# Designing a minibinder against a LysR family regulator

The target is a LysR family transcriptional regulator from Burkholderiales, possibly just one domain of it. The binder is a helical protein of 89 residues.

Target sequence: MELRHLRYFVAVAEELNFRRAAERVHIDQTPLSRTIRDLEEQWGVTLFVRAPRRLELTPAGIKLLVHARSLLIRLERTRCQVPPVCKHAS

Starting design: MSSEEIIELFEAKLKRIKKAYKKEKKKSKKDPKEFKKEYMQKISLEAMVSAIELIELYIESVESVEDADEVMEKLLKMFKKFRKAIKKL

Computed backbone of the complex, before any changes:
Amino acid sequence: MELRHLRYFVAVAEELNFRRAAERVHIDQTPLSRTIRDLEEQWGVTLFVRAPRRLELTPAGIKLLVHARSLLIRLERTRCQVPPVCKHAS
Amino acid sequence: MSSEEIIELFEAKLKRIKKAYKKEKKKSKKDPKEFKKEYMQKISLEAMVSAIELIELYIESVESVEDADEVMEKLLKMFKKFRKAIKKL
């Protein structure tokens, strides 16, 4: 699992629409959907309910979303190395 | 705390999950195939959440994480250990 894959999961979970999520993360819908399916298969957990006209999170998906958001925020701040007192802080 | 320590903590968690699975399997009156399917979802979620929580603890304990890819590599290592652990169930 790479950081990119976690970002894809969060995008799909927040948009609840593969097309909108794909636009948000700048990839095609097919590789996005495949990445999510691979994630579910690799962990052996169902994160989404794929009804014909709606995409919903399972209880597991909701729980993972909370943790995934928290982890991404912390990791993005670390990569940016933004000083606490940059010109935008005050 | 080292990255080796969080991997060891995750392995200990997996051992506890496996023991709980075997105990509940013996107590279950459900069809063995249906029990495995339902309980596997439960332990997969527990393992996934535990892996993320241990990563968050690691990040807090080392004050500074310079490379997000290193952190994600540890999560991948935990995932591989989880996959190996459940193959035997």
């Amino acid at each position: 699992m790479e950081l990119r894959h976690l970002r894809y999961f969060v995008a799909v979970a927040e948009e609840l629409n593969f097309r909108r999520a794909a636009e948000r993360v700048h990839i095609d819908q097919t590789p996005l959907s495949r990445t999510i399916r691979d994630l579910e298969e690799q962990w052996g957990v169902t994160l989404f309910v794929r009804a014909p006209r709606r995409l919903e999170l399972t209880p597991a998906g909701i729980k993972l979303l909370v943790h995934a958001r928290s982890l991404l925020i912390r990791l993005e701040r670390t990569r940016c190395q933004v000083p606490p007192v940059c010109k935008h802080a005050s | 705390m080292s990255s080796e320590e969080i991997i060891e903590l995750f392995e200990a968690k997996l051992k506890r999950i496996k023991k709980a699975y075997k105990k509940e399997k013996k107590k279950s009156k459900k069809d063995p195939k249906e029990f495995k399917k339902e309980y596997m979802q439960k332990i997969s979620l527990e393992a996934m959440v535990s892996a993320i929580e241990l990563i968050e603890l690691y990040i807090e304990s080392v004050e500074s994480v310079e490379d997000a890819d290193e952190v994600m590599e540890k999560l991948l290592k935990m995932f591989k250990k989880f996959r190996k652990a459940i193959k035997k169930l």

The binder's second helix lies along the target, from Trp43 and Val45 past His67 to Arg74. Its third helix covers the target's N-terminus and Leu75. All structures and binding effects here come from computer prediction, not laboratory experiments.

Each step makes substitutions in the baseline, the best binder so far, and is compared with it.

Step 1. Say we engineer p.Val49Phe, p.Glu56Gln and p.Leu75Lys into the binder. Gain, loss or no real change? Result: a large predicted loss. In the baseline, Val49 rests against target Lys63 and His67, Glu56 hydrogen-bonds to target Ser70, and Leu75 meets target Met1. The variant has no reliable placement, so its contacts cannot identify a culprit.

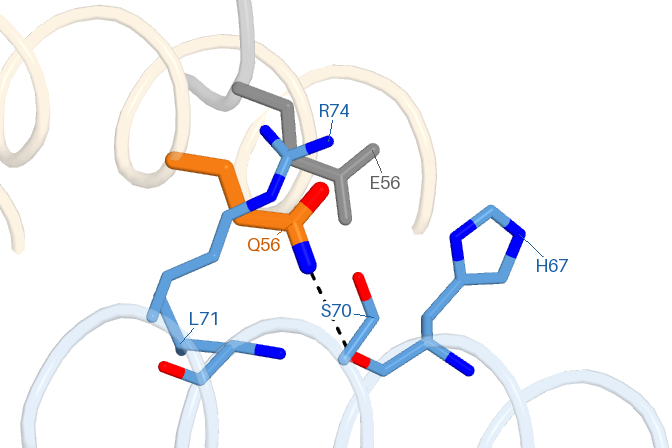
Binder p.Glu56Gln near target Ser70 and Arg74, with the old side chain gray, the new one orange and target residues blue. These views use one predicted model apiece and draw its polar contacts as dashes; the text counts only contacts that most of the models share.

Step 2. Imagine a binder differing only by p.Ser44Arg, p.Ile52Arg and p.Ile59Leu. How does its affinity compare? Result: predicted to be much lower. Ser44 originally bonds to the target backbone, while Ile52 and Ile59 lean on target His67 and Arg74. The new pose is uncertain, though a charge at the greasy position 52 is a plausible liability.

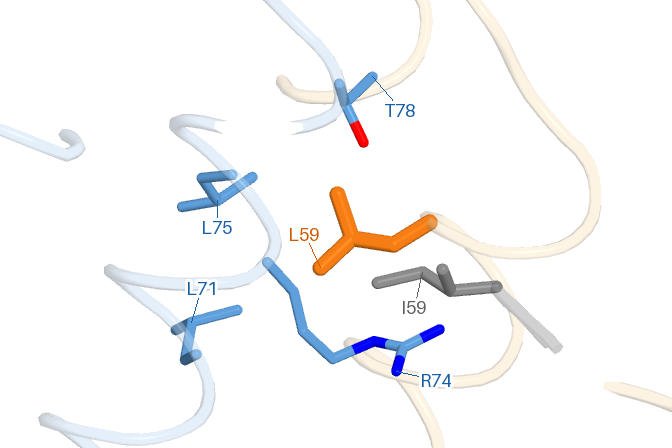
Binder p.Ile59Leu near target Arg74 and Leu75.

Step 3. Is binding enhanced by p.Ala47Glu, p.Glu56Asn and p.Leu76Tyr? Result: no, it is predicted to diminish. Ala47 and Leu76 have little or no target contact to lose, which casts suspicion on shortening Glu56, the partner of target Ser70. Without a dependable pose, that remains a guess.

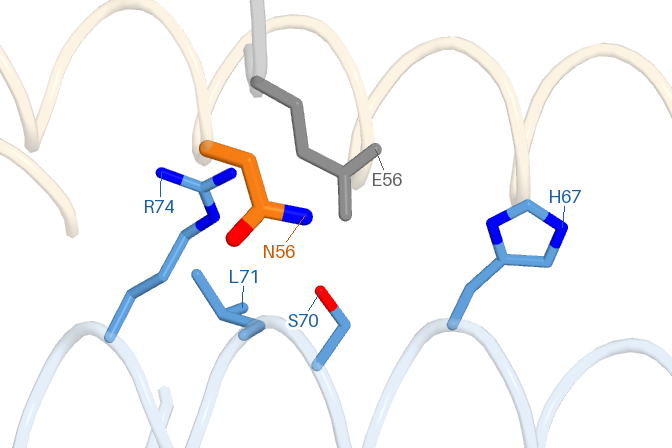
Binder p.Glu56Asn near target Ser70 and Arg74.

Step 4. Are p.Ser44Met, p.Val49Ile and p.Ile59Val bad news for binding? Result: no, good news, as predicted binding rises. Val59 keeps target Arg74 and adds Leu75, while binder Glu56 settles against target Ser70 and Leu71. Met44 gives up serine's backbone bonds, and Ile49 stays on target His67. A snugger fit near position 59 may help, but no substitution is isolated. All three enter the baseline.

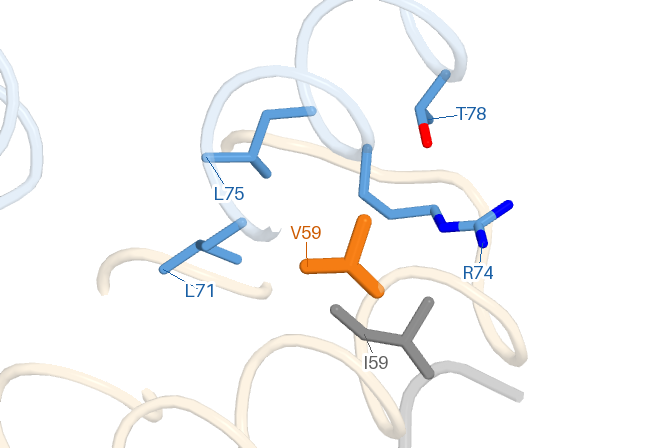
Binder p.Ile59Val near target Arg74 and Leu75.

Step 5. Are p.Ala68Ile and p.Lys80Gln tolerated without loss of affinity? Result: yes, and predicted affinity even improves. Lys80 only grazes target Gln42, whereas the amide of Gln80 hydrogen-bonds to its backbone, a plausible source of the gain. Position 68 trades a faint touch on target Leu75 for one on Leu3. Both substitutions carry forward.

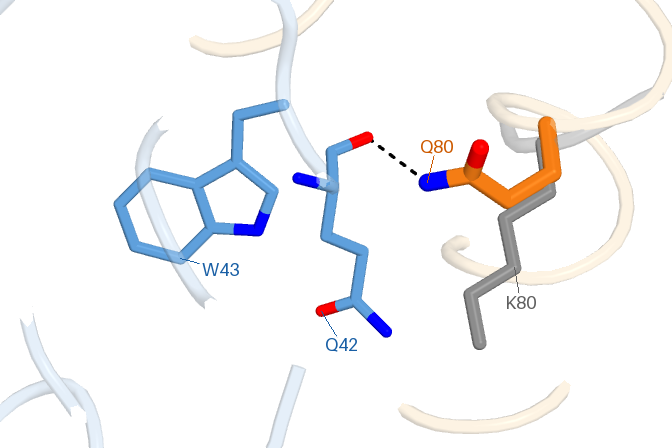
Binder p.Lys80Gln beside target Gln42 and Trp43.

Step 6. Suppose we introduce p.Ile52Val and p.Ile68Ala. Gain, loss or neither? Result: no real change is predicted. Val52 reaches target His67 and Leu71 just as isoleucine does, and either residue at 68 merely brushes target Leu3. This suggests Gln80 mattered more in step 5. The baseline stays.

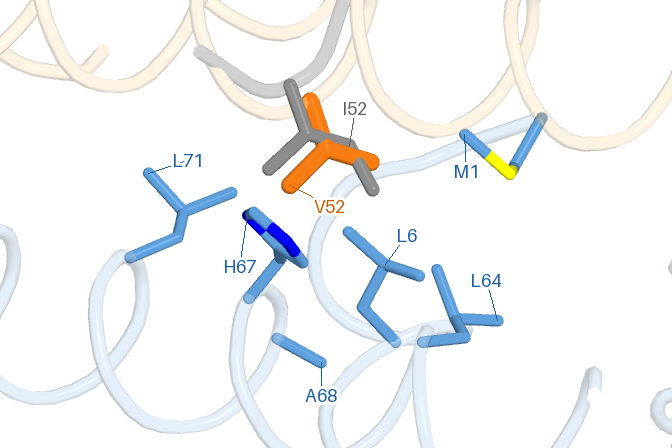
Binder p.Ile52Val near target His67 and Leu71.

Step 7. How would affinity compare with p.Gln41Lys, p.Ile55Leu and p.Arg83Tyr? Result: far lower, by prediction. Lys41 loses glutamine's hydrogen bonds to target Thr46. Tyr83 rests on target Gly44 but drops arginine's bond to the target Glu41 backbone. Leu55 keeps its contact with target Leu71, so the lost polar anchors are the likelier cause.

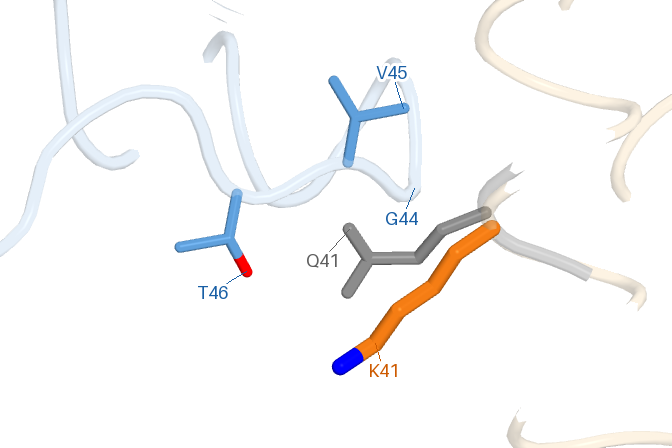
Binder p.Gln41Lys near target Val45 and Thr46.

Step 8. Do p.Gln41Tyr, p.Asp69Met and p.Met72Phe enhance binding? Result: no, predicted binding falls sharply. Tyr41 reaches target Ala60 and keeps the backbone bond to target Thr46, but loses the side-chain bond. Met69 gains target Leu3, while Phe72 keeps Met1 and abandons Glu2 and Leu3. Rigid rings may fit these sites less well than flexible chains.

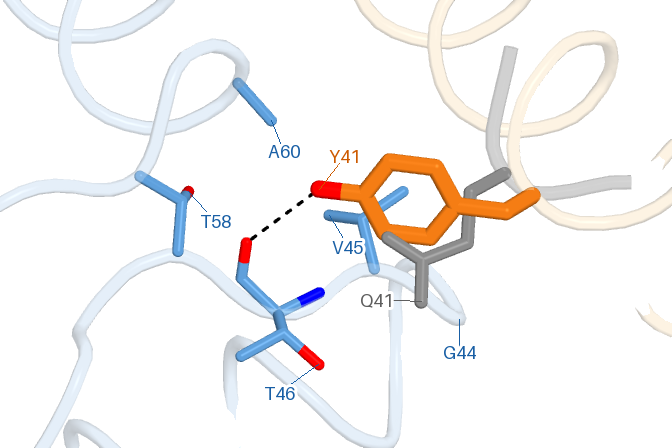
Binder p.Gln41Tyr near target Val45, Thr46 and Ala60.

Step 9. Do p.Ile52Leu, p.Ile55Leu and p.Glu73Arg spell trouble? Result: no, binding is predicted to rise. Position 52 shifts from target His67 and Leu71 into a largely hydrophobic pocket of Leu6, Leu64, His67 and Ala68. Binder Leu45 and Met48 also close onto target Leu64. Leu55 still meets target Leu71 and Arg73 remains peripheral, so leucine's fit at 52 is the likeliest explanation. All three join the baseline.

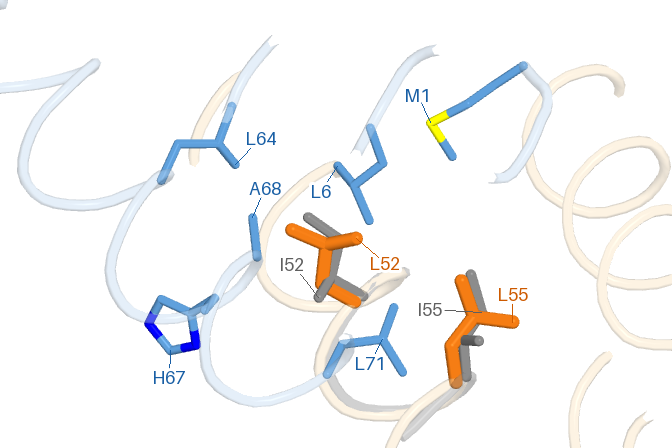
Binder p.Ile52Leu and p.Ile55Leu near target Leu6, Leu64, His67, Ala68 and Leu71.

Step 10. Can the binder take p.Ile7Leu, p.Met48Thr and p.Met72Ala without losing affinity? Result: no, predicted affinity drops. Position 7 is away from the interface. Thr48 holds target Trp43 but loses Leu64, and Ala72 hardly reaches the target Met1 and Leu3 patch that methionine covers. Reduced hydrophobic coverage probably accounts for the cost.

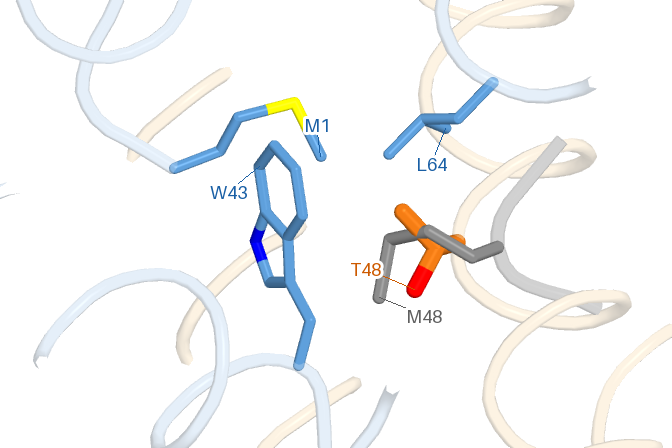
Binder p.Met48Thr near target Trp43 and Leu64.

Step 11. Say we build in p.Ile49Tyr, p.Val65Arg and p.Gln80Ala. Which way does binding go? Result: a large predicted loss. Tyr49 leaves target His67, and Ala80 cannot bond to target Gln42. Arg65 gives up valine's contacts with target Leu75 and Thr78. It forms a salt bridge with target Glu76 but sits near Arg7 and Arg79, which probably repel it.

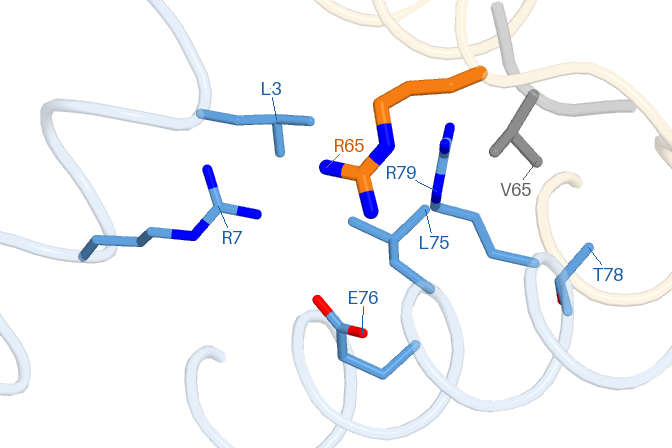
Binder p.Val65Arg among target Arg7, Glu76 and Arg79.

Step 12. Picture the baseline with p.Leu52Asn, p.Glu60Asp and p.Arg83Asn. How does affinity compare? Result: lower in the prediction. The binder adopts a different pose. Asn52 leaves the pocket to hydrogen-bond with target His67, Leu71 and Arg74. Asp60 loses the salt bridge to target Arg74, and position 83 switches from target Glu41 to Met1. The new polar bonds apparently fail to compensate.

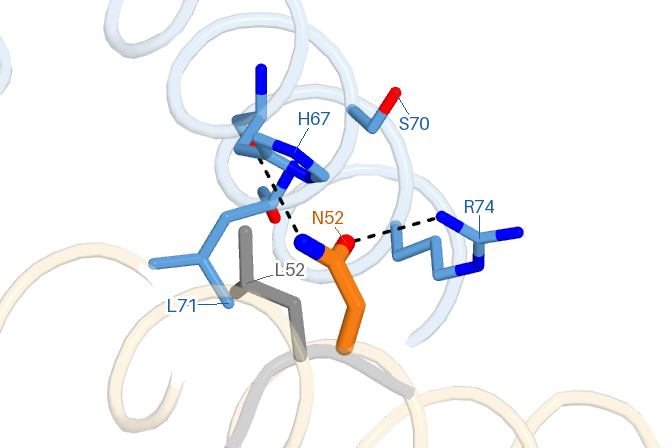
Binder p.Leu52Asn near target His67, Leu71 and Arg74, with the old binder overlaid on the new pose.

Step 13. Is binding enhanced by p.Met48Thr with p.Asp69Asn? Result: no, it is predicted to weaken. Thr48 retains target Trp43 and Leu64, and Asn69 preserves the backbone bond to target Leu3. Nearby, binder Leu45 loses target Leu64 and binder Leu52 loses target Ala68. The core may loosen, but the contacts do not single out either substitution.

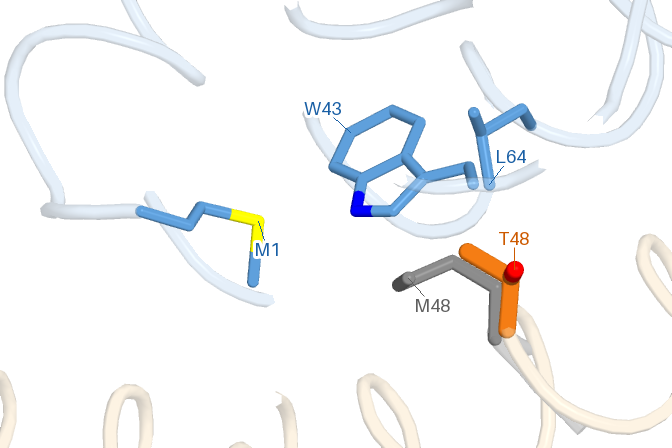
Binder p.Met48Thr beside target Met1, Trp43 and Leu64.

Step 14. Are p.Glu53Gln and p.Val65Glu bad news? Result: no, the prediction is neutral. Gln53 lies against target His67 as glutamate does. Glu65 keeps target Leu75 and trades Thr78 and Arg79 for Leu3 and a salt bridge with Arg7. This basic corner seems to accept an acid more readily than arginine. The baseline is unchanged.

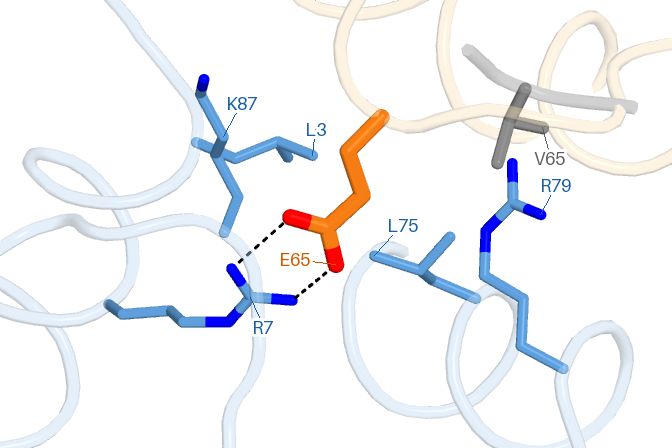
Binder p.Val65Glu near target Leu3, Arg7 and Leu75, with the old binder overlaid on the new pose.

Step 15. Are p.Gln41Glu, p.Met48Thr and p.Ala51Ile tolerated? Result: yes, with predicted affinity about unchanged. Glu41, shaped like glutamine, keeps target Val45 and the Thr46 backbone bond, though not the side-chain bond. Thr48 retains target Trp43 and Leu64, and Ile51 makes no lasting contact. Thr48 is therefore not always accompanied by a loss, for reasons the contacts leave unclear. We keep the baseline.

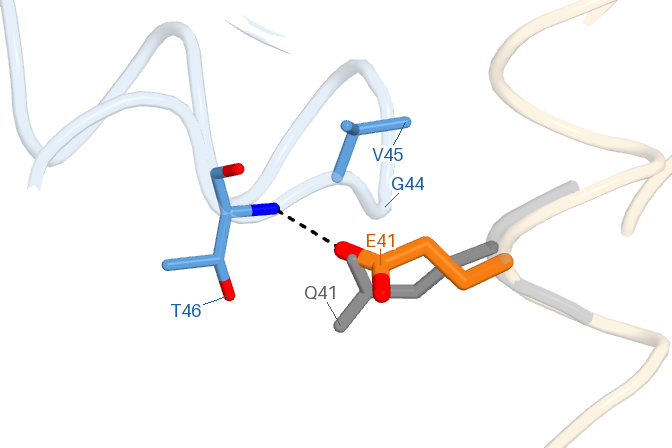
Binder p.Gln41Glu near target Val45 and Thr46.

Step 16. Suppose we make p.Glu56Asp and p.Val59Met. Gain, loss or no change? Result: a large predicted loss. Asp56 gains a salt bridge to target Arg74 but releases Ser70, and Met59 spreads onto target Leu71. Meanwhile, binder Leu45 and Met48 lose target Leu64, and binder Leu52 loses target Leu6. These local gains may come at the expense of the helix's overall seating.

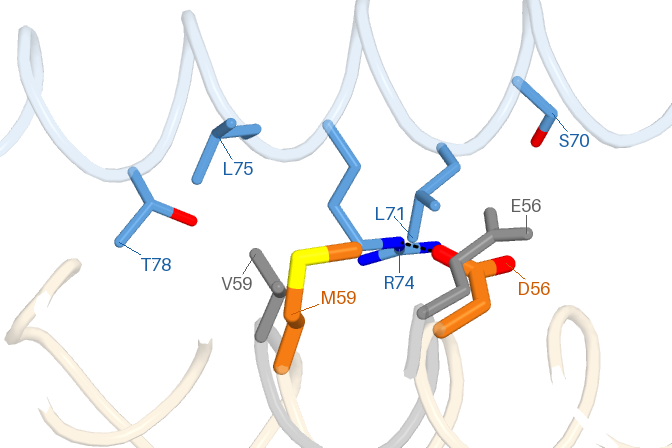
Binder p.Val59Met and p.Glu56Asp near target Ser70, Leu71 and Arg74.

Step 17. Imagine p.Ile49Leu, p.Glu56Asp and p.Met72Glu together. How does affinity compare? Result: predicted to be far lower. Leu49 adds target Leu64, and Asp56 engages both target Ser70 and Arg74. However, Glu72 leaves target Met1 and puts a charge against Leu3, while binder Gln41 loses target Val45 and Thr46. Those changes may outweigh the added contacts.

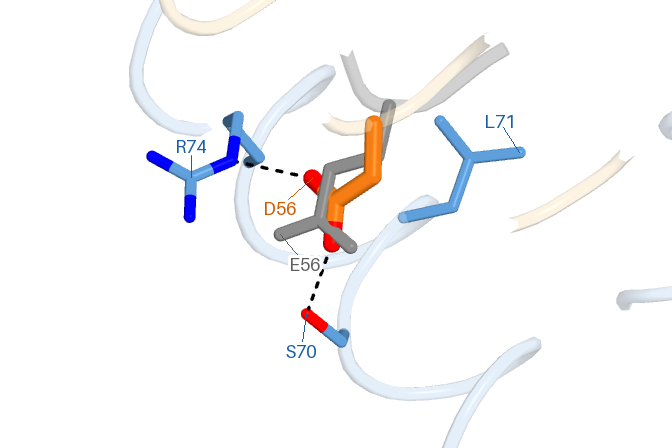
Binder p.Glu56Asp near target Ser70, Leu71 and Arg74.

Step 18. Is binding enhanced by p.Met48Tyr, p.Val59Tyr and p.Val62Gln? Result: no, predicted binding is greatly diminished. Tyr48 adds target Met1 and Leu6, Tyr59 hydrogen-bonds to target Arg74 and Thr78, and Gln62 loses a faint touch on that threonine. Yet binder Leu45 and Leu52 both lose target Leu64, suggesting that the bulky rings prop the core open.

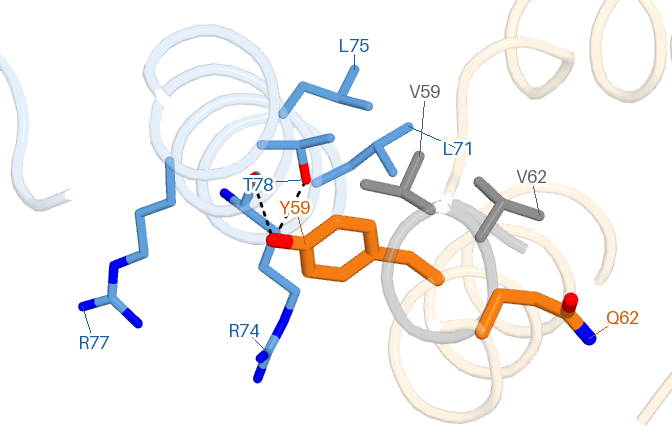
Binder p.Val59Tyr and p.Val62Gln near target Arg74 and Thr78.

The best design is the step 9 baseline, combining the substitutions of steps 4, 5 and 9. It is predicted to bind far better than the start, with a confidently modelled interface.

Final design: MSSEEIIELFEAKLKRIKKAYKKEKKKSKKDPKEFKKEYMQKIMLEAMISALELLELYVESVESVEDIDEVMRKLLKMFQKFRKAIKKL

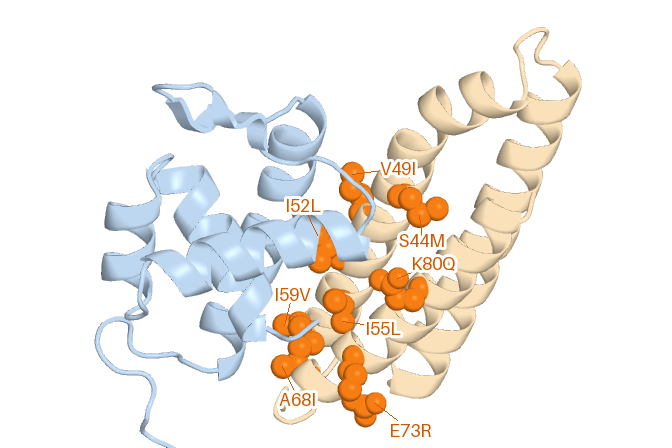
The final complex, with the target pale blue, the binder pale orange and side chains that differ from the start as orange spheres.

What does this target want? Because substitutions arrive in groups, these preferences are inferences. The predictions favor a hydrophobic core, with binder Leu45, Met48 and Leu52 around target Leu64. Binder Ile49 covers target His67, Leu55 and a compact Val59 meet target Leu71 and Leu75, and a flexible Met72 covers target Met1 and Leu3.

Around that core, they favor polar anchors: binder Gln41 (or glutamate) at target Thr46, binder Glu56 and Glu60 at target Ser70 and Arg74, and binder Gln80 and Arg83 on the target backbone at Gln42 and Glu41. Binder position 65 accepts valine or glutamate.

In the binder, the predictions argue against aromatic rings at 41, 48, 49, 59 and 72, polar residues at 52, positive charge at 41 or 65, and replacing Glu56 or Met72. New contacts seem to be worth little when they unseat the core or its anchors.